Biochemist: The target is a Barstar family protein from a Geminicoccaceae bacterium: MSGWPRVARLDGRQRTKAAVMRKLRRDLRLPRHFGGNLDALFDSLTTDVGGPVRVSWHVTKGAAAGLGDDLAPLRRTMEEAAAERPDLEVAIRG

The starting binder is a nanobody: QVQLQESGGGLVQAGDSLRLSCAASGRSISDDIVGWFRQAPGKEREFVAASMKNPVYADSVKGRFTISRNNAKNTVYLQMNSLKPEDTAVYYCVALVIPEEDDPDADGFTEYWGQGTQVTVSS

Co-folded model of the target and the binder:
């Protein structure tokens, strides 16, 4: 949809870091060279994705358990990216 | 499922102001992105504004239009100031709705469109 903000949705279906990265790449149409790691995610959210962006994440108990120690760095990376640009909104619940 | 009803369109003169309303029913839109597109005769639909934490505007309307939201009334507004003849169009309210968590076919967002409201700005 031309001119709309780019939007991504994460929910309880993404239970691994790889699943989270794959969903973000797909929903935000990240470039083919997107490496699927935290540095690549930060760079894409702050630099590569043009225009306004919204990421919505409903972190269910199952997703939190599956992600384990990966949850906090993923959350932190997205929140730090949102702090870098006012046209990026990150809404995380759970 | 959400239904969107636009109102507030009409015929005005250049320099006038007009406020469009988009009333949503069927679900709360407090977590949805809601915004406006417009389509002038013979042209493609173009983005106007989106209601986000920091609202987003097309360059052609920045400084003149303001989008706002009243979640208690489940309604989004577009305040249009300093209207120009080139703002003449059908204005559509659009919602990007987050699918229910338990729908296995709901990956991404669903677009819902209103029927549109005509804004005509005479010189």
């Amino acid at each position: 949809m031309s001119g709309w903000p780019r939007v991504a949705r994460l929910d309880g279906r993404q239970r691994t870091k790889a699943a989270v990265m794959r969903k973000l790449r797909r929903d935000l149409r990240l470039p083919r060279h997107f490496g699927g790691n935290l540095d690549a995610l930060f760079d894409s959210l702050t630099t590569d994705v043009g225009g306004p962006v919204r990421v919505s994440w409903h972190v269910t108990k199952g997703a939190a358990a599956g992600l384990g120690d990966d949850l906090a760095p993923l959350r932190r990376t997205m929140e730090e990216a949102a702090a870098e640009r006012p046209d990026l909104e990150v809404a995380i619940r759970g | 499922q959400v239904q969107l009803q636009e109102s507030g369109g009409g015929l005005v003169q250049a320099g006038d102001s007009l406020r469009l309303s988009c009333a949503a029913s069927g679900r709360s839109i407090s977590d949805d992105i809601v915004g406006w597109f417009r389509q002038a005769p013979g042209k493609e639909r173009e983005f106007v504004a989106a209601s986000m934490k920091n609202p987003v505007y097309a360059d052609s309307v920045k400084g003149r239009f303001t989008i706002s939201r009243n979640n208690a009334k489940n309604t989004v507004y577009l305040q249009m100031n300093s209207l120009k003849p080139e703002d003449t169009a059908v204005y559509y309210c659009v919602a990007l709705v987050i699918p229910e968590e338990d729908d296995p076919d709901a990956d991404g967002f669903t677009e819902y469109w209103g029927q549109g409201t005509q804004v005509t700005v005479s010189s």

Numbering each chain sequentially, where do they meet?

Structural biologist: Binder framework residues F37 and F47, with loop residues I33, A50, V94 and L96, surround target W4. CDR2 reaches target P52, P86 and E89, while the acidic CDR3 runs past target R9 and R13. All structures and binding changes here are computed rather than measured, reflecting how a prediction model rates each variant's interface.

Biochemist: Each step starts from the best design so far. What happens with D102E and F109N in CDR3?

Structural biologist: D102 has no lasting contact, and F109 rests against target V7. The pair is predicted to be tolerated, without gain, so it is not kept. E102 forms a salt bridge with target R13, perhaps offsetting the loss of V7 packing and of binder E101's hydrogen bond to target H58.

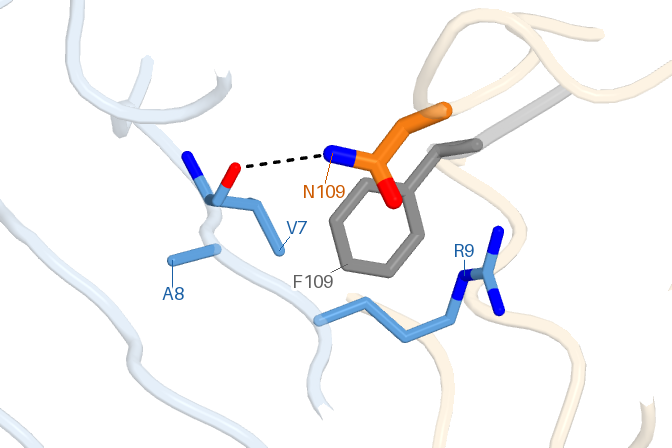
F109N is shown near target V7, A8 and R9, with the old side chain gray, the new one orange and target residues blue. Only one of the repeated predictions is pictured each time, with dashes for its possible hydrogen bonds; only those that persist from model to model count as bonds in the text.

Biochemist: And D31P with A50G?

Structural biologist: In CDR1, D31 makes a backbone hydrogen bond to target R54 and a salt bridge to R93; in CDR2, A50 contacts target W4 and P5. The variant is predicted to bind far more weakly, with no reliable placement. Proline may distort the backbone, while glycine removes a packing methyl group.

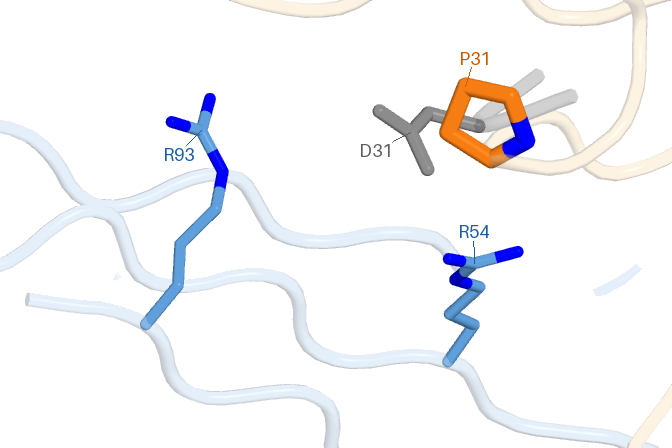
D31P is shown with target R54 and R93.

Biochemist: What about V56I and P99E?

Structural biologist: V56 in CDR2 leans on target P52, and P99 in CDR3 makes a backbone hydrogen bond to target R9. Predicted binding holds level, and neither change is retained. The binder shifts and E99 loses that bond, but I56 still meets target P52, suggesting room for one extra carbon.

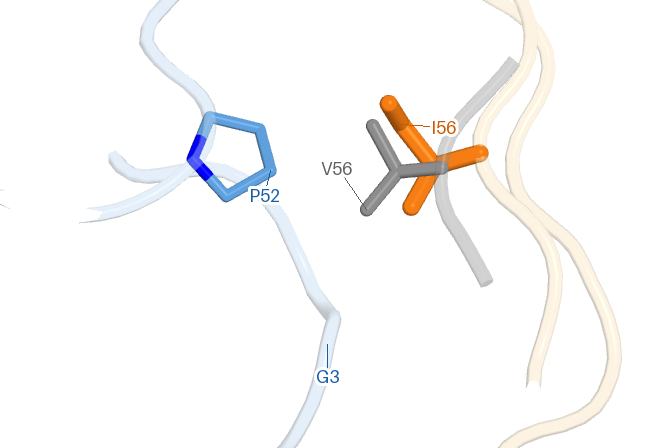
V56I is shown with target G3 and P52.

Biochemist: How do D32Y, A50I and P99K fare?

Structural biologist: D32 only grazes target R54, whereas A50 packs against target W4 and P5, and P99 bonds to target R9. The combination greatly underperforms in silico. No dependable pose emerges; branched isoleucine may crowd target W4, though three simultaneous changes obscure the cause.

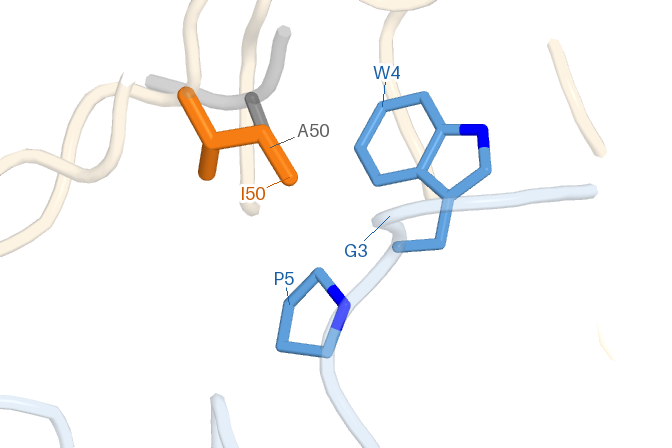
A50I is shown with target G3, W4 and P5.

Biochemist: What of E100D, E101T and D107E in CDR3?

Structural biologist: E100 brushes target R9, E101 hydrogen-bonds to target H58, and D107 pairs with target K23 near the like-charged D27. These changes are predicted to be tolerated, but are not adopted. E107 disengages, while target R13 gains a salt bridge from D100 and a backbone hydrogen bond from T101, plausibly an even trade.

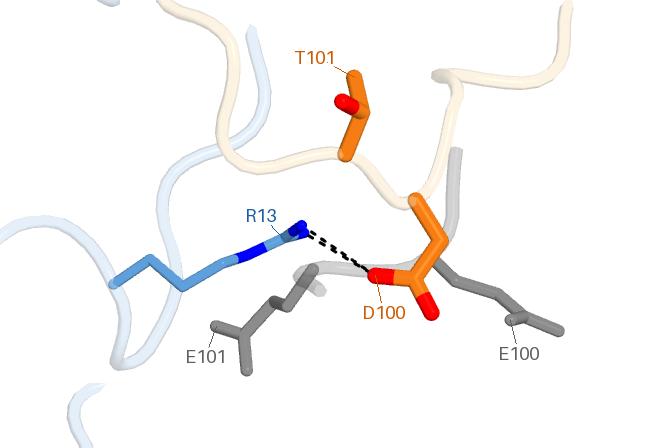
E101T and E100D are shown near target R13, with the old binder overlaid on the new pose.

Biochemist: And D32Y, D107V and F109H?

Structural biologist: D32 skims target R54, D107 pairs with target K23, and F109 covers target V7. This is expected to be a weaker binder. Its placement is uncertain, but removing a charge and making the ring more polar could cost contacts without compensation.

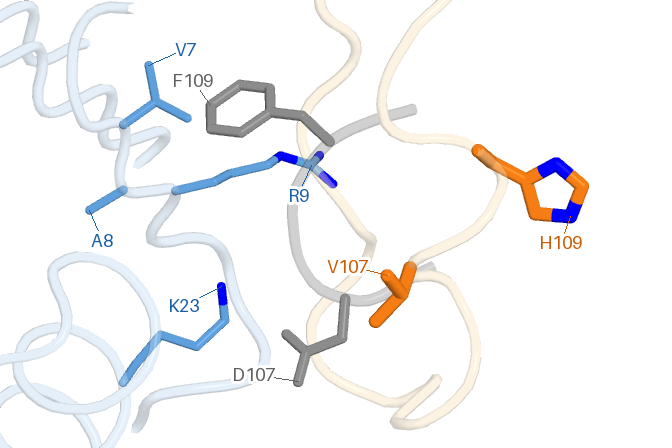
F109H and D107V are overlaid on the earlier pose near target V7, A8, R9 and K23.

Biochemist: What do G35W and P104M do?

Structural biologist: G35 in CDR1 lies just within reach of target W4, as P104 does of target R13. The pair is predicted to be severely damaging. No convincing complex forms, possibly because the new tryptophan fills space that target W4 needs.

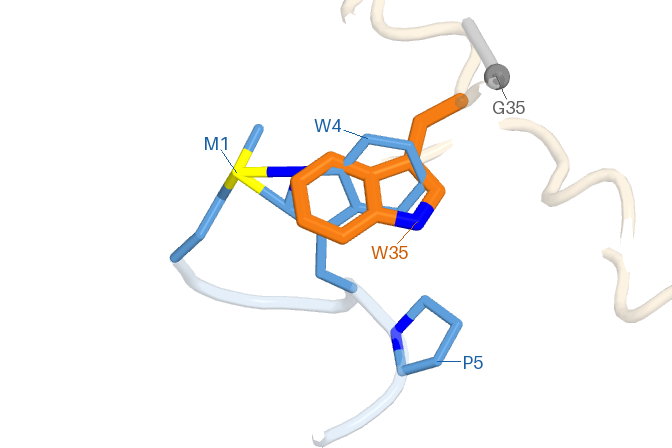
G35W is overlaid on the earlier pose near target M1, W4 and P5.

Biochemist: How about E101D, P104S and T110P?

Structural biologist: E101 bonds to target H58, P104 grazes target R13, and T110 has no regular partner. This variant outperforms the start in silico and becomes the best design so far. The pose shifts, D101 loses steady contact, and binder E111 gains a hydrogen bond to target W4. A reshaped CDR3 may be responsible, though no single change can be credited.

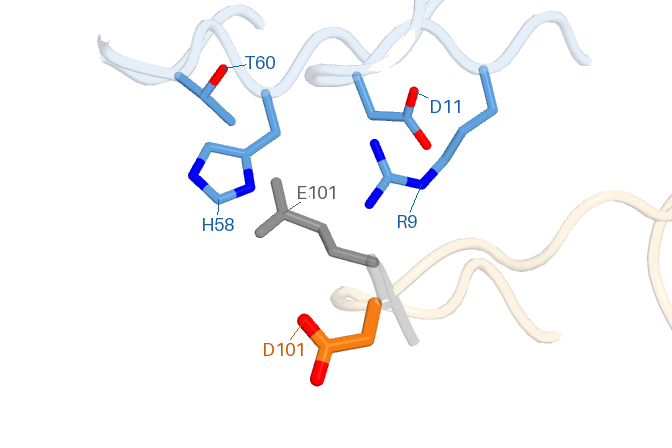
E101D is shown with target R9, D11, H58 and T60.

Biochemist: From there, what about N54S and V56F in CDR2?

Structural biologist: N54 hydrogen-bonds to the backbone of target P86, and V56 contacts target P52. The variant is predicted to bind much more weakly. Serine loses the bond, probably being too short. F56 keeps its partner, but binder A50 slips from target W4 to P5.

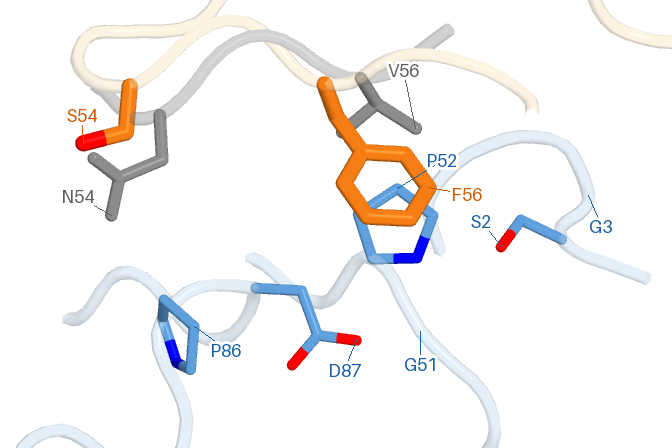
V56F and N54S are shown with target residues including G3, P52 and P86.

Biochemist: And I33F, V34L and M52Y?

Structural biologist: I33 nestles against target W4, P5 and R54, V34 brushes target W4, and M52 lies against target P5, P52 and R54. Together the changes are predicted to be highly damaging. The binder finds no trustworthy pose; two rigid rings may overfill this closely packed patch.

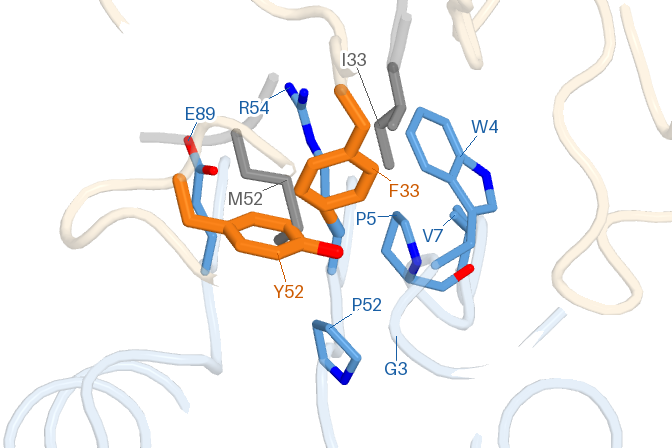
I33F and M52Y are shown with target residues including W4, P5, P52 and R54.

Biochemist: What follows from I33M, K53A and S104P?

Structural biologist: I33 has those same partners, K53 meets target E89 through packing and a backbone hydrogen bond, and S104 skims target R13. A far weaker binder is expected. M33 adds target V7 and A53 keeps target E89, so local contacts explain little, though binder E111 loses its bond to target W4.

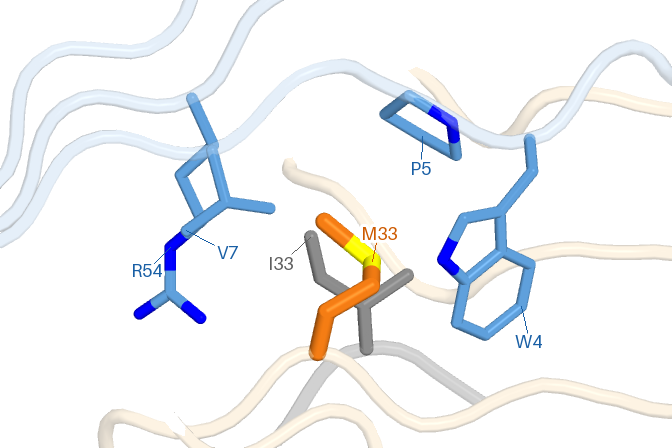
I33M is shown with target W4, P5, V7 and R54.

Biochemist: What about N54I and S104G?

Structural biologist: N54 bonds to target P86, while S104 hardly reaches target R13. This step underperforms badly in silico. I54 rests on target P86, but its hydrocarbon side chain cannot hydrogen-bond, and binder E111's bond to target W4 also disappears. Both losses may matter.

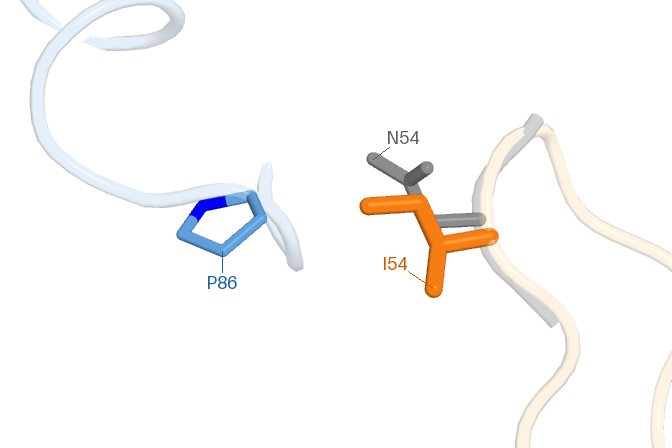
N54I is shown with target P86.

Biochemist: And A50E, I98S and S104D?

Structural biologist: A50 contacts target W4, I98 contacts target V7, and S104 grazes target R13. Much weaker binding is predicted, with no settled pose. Burying a carboxylate beside tryptophan is probably costly, and serine offers less nonpolar surface than isoleucine.

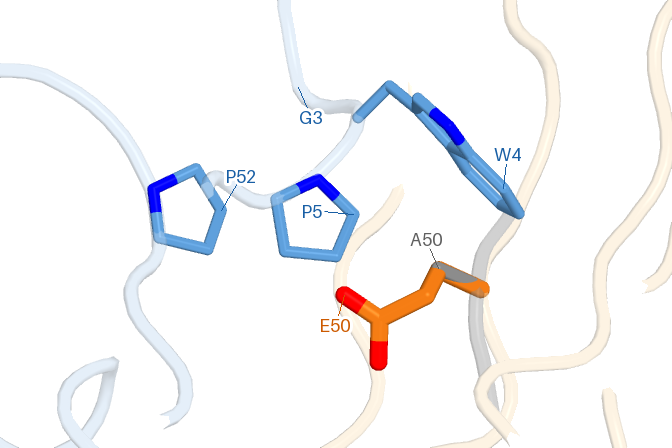
A50E is overlaid on the earlier pose near target G3, W4, P5 and P52.

Biochemist: How do G35D and N54M fare?

Structural biologist: G35 borders target W4, and N54 holds the backbone of target P86. These changes are predicted to be very damaging. The geometry is unreliable, but aspartate may put charge in a nonpolar pocket, and methionine lacks asparagine's hydrogen-bonding amide.

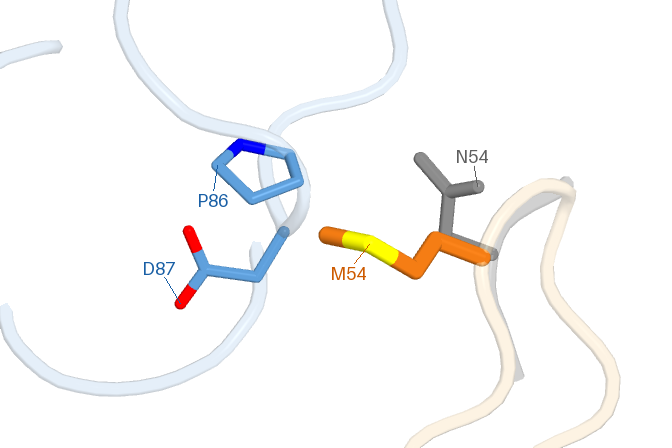
N54M is overlaid on the earlier pose near target P86 and D87.

Biochemist: What of A50L and D102R?

Structural biologist: A50 sits against target W4, and D102 now makes a backbone hydrogen bond to target R13. The variant underperforms in silico. L50 reaches target W4, P5 and P52, but the binder shifts and R102 merely brushes target D11. The added bulk may displace the binder despite widening local contact.

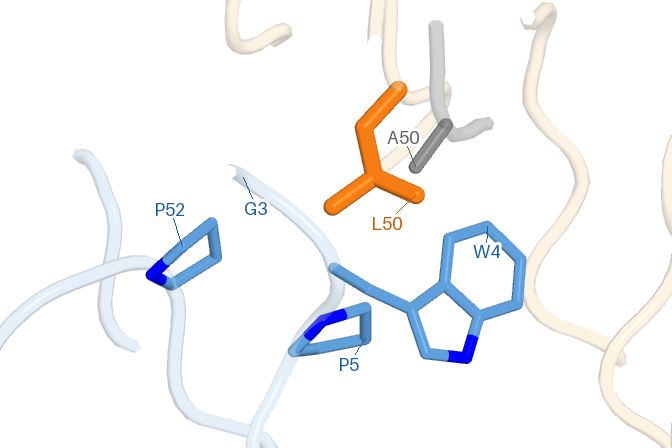
A50L is shown with target G3, W4, P5 and P52.

Biochemist: And V56F with V94I?

Structural biologist: V56 meets target P52, and V94, at the base of CDR3, meets target W4. This is expected to be a much weaker binder. Both contacts persist, but binder E111 loses its bond to target W4, suggesting that the larger side chains disturb the fit.

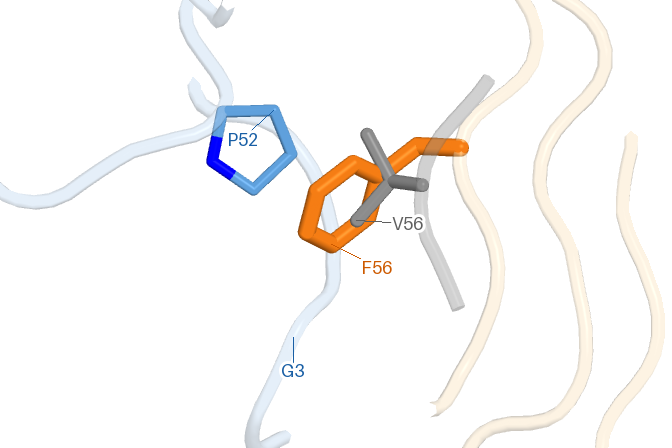
V56F is shown with target G3 and P52.

Biochemist: What happens with D31G and E100D?

Structural biologist: D31 makes a backbone hydrogen bond to target R54; E100 now makes one to target R9 and pairs with target R93. The variant is predicted to bind more tightly and becomes the best design so far. G31 keeps its bond, D100 only brushes its former partners, and binder F109 gains packing against target D27. The loops may settle better, though the contacts do not clearly explain the gain.

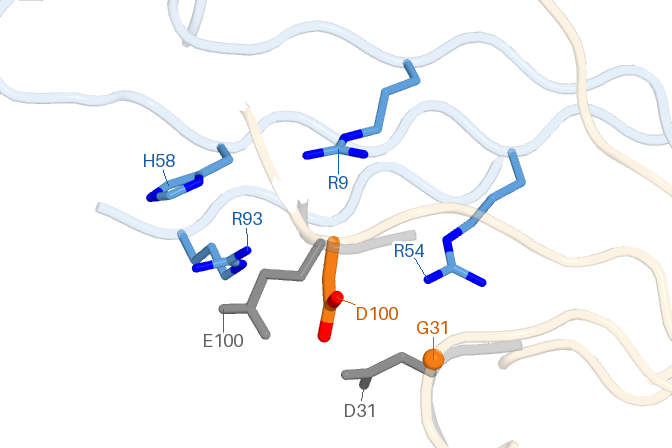
E100D and D31G are shown with target R9, R54, H58 and R93.

Biochemist: How about M52E and D101Y?

Structural biologist: M52 spans target P5, P52 and R54, while D101 skims target R9. The pair underperforms heavily in silico and cannot be placed with confidence. Glutamate probably suits the two proline rings poorly, despite the nearby arginine, although tyrosine may contribute too.

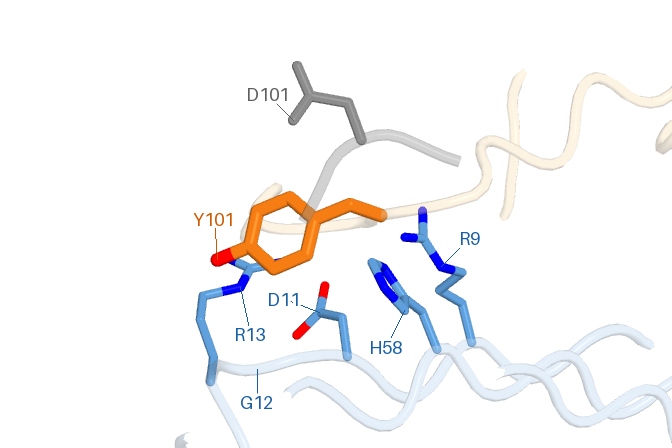
D101Y is overlaid on the earlier pose near target residues including R9, R13 and H58.

Biochemist: And V97I, A106Q and G108E?

Structural biologist: None of these CDR3 residues holds a lasting target contact. The combination is predicted to be advantageous and is kept. Q106 grazes target R13, I97 and E108 remain unengaged, and binder V56 gains packing against target G3. The benefit may be indirect, through loop shape.

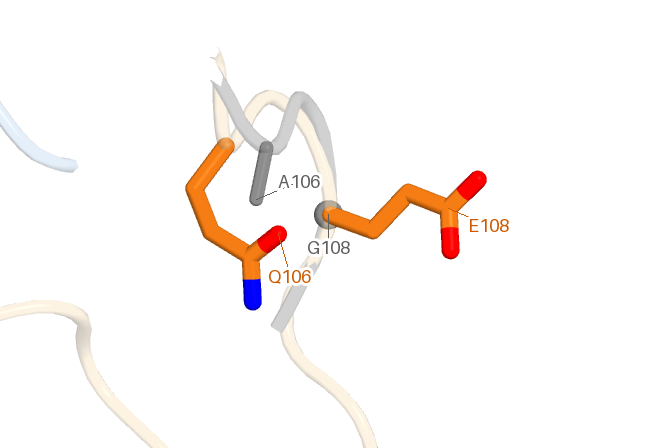
A106Q and G108E are shown, with no target residue close enough to draw.

Biochemist: Which design is best overall?

Structural biologist: The one carrying D31G, V97I, E100D, E101D, P104S, A106Q, G108E and T110P: QVQLQESGGGLVQAGDSLRLSCAASGRSISGDIVGWFRQAPGKEREFVAASMKNPVYADSVKGRFTISRNNAKNTVYLQMNSLKPEDTAVYYCVALIIPDDDDSDQDEFPEYWGQGTQVTVSS

It is predicted to bind far more tightly than the start, with a confidently modelled interface. Its D101 now engages target H58 and R93, and its D107 forms salt bridges with target R13 and R26.

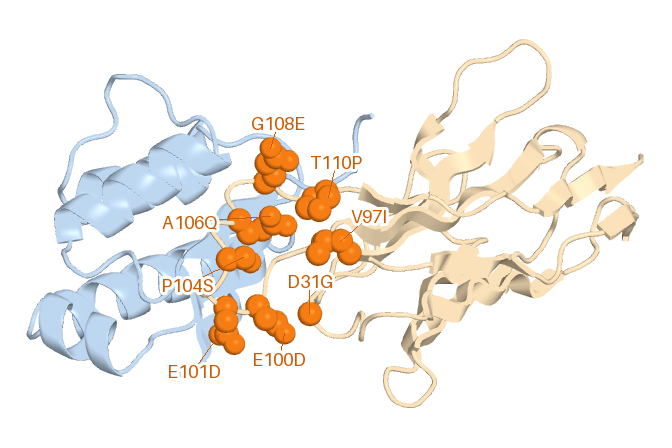
The final complex shows the target in pale blue and the binder in pale orange, with side chains that differ from the start as orange spheres.

Biochemist: So what does this target want from a binder?

Structural biologist: The predictions favor a snug nonpolar pocket for target W4, lined by binder I33, F37, F47, A50, V94 and L96, with E111 supplying a hydrogen bond. Alongside it, they favor flexible, nonpolar M52 and valine or isoleucine at binder position 56 against the target's prolines, and the amide of N54 for the backbone of target P86. Binder positions 31, 53 and 99 contribute backbone hydrogen bonds. In CDR3, I98 and F109 cover target V7 while acidic residues meet the target's arginines, and this loop offers the most room for variation.

Because changes come in groups, individual blame remains an inference. Still, the predictions favor keeping binder G35, A50 and N54, and avoiding proline at 31, aromatic bulk at 33, 52 or 56, and negative charge at 35, 50 or 52.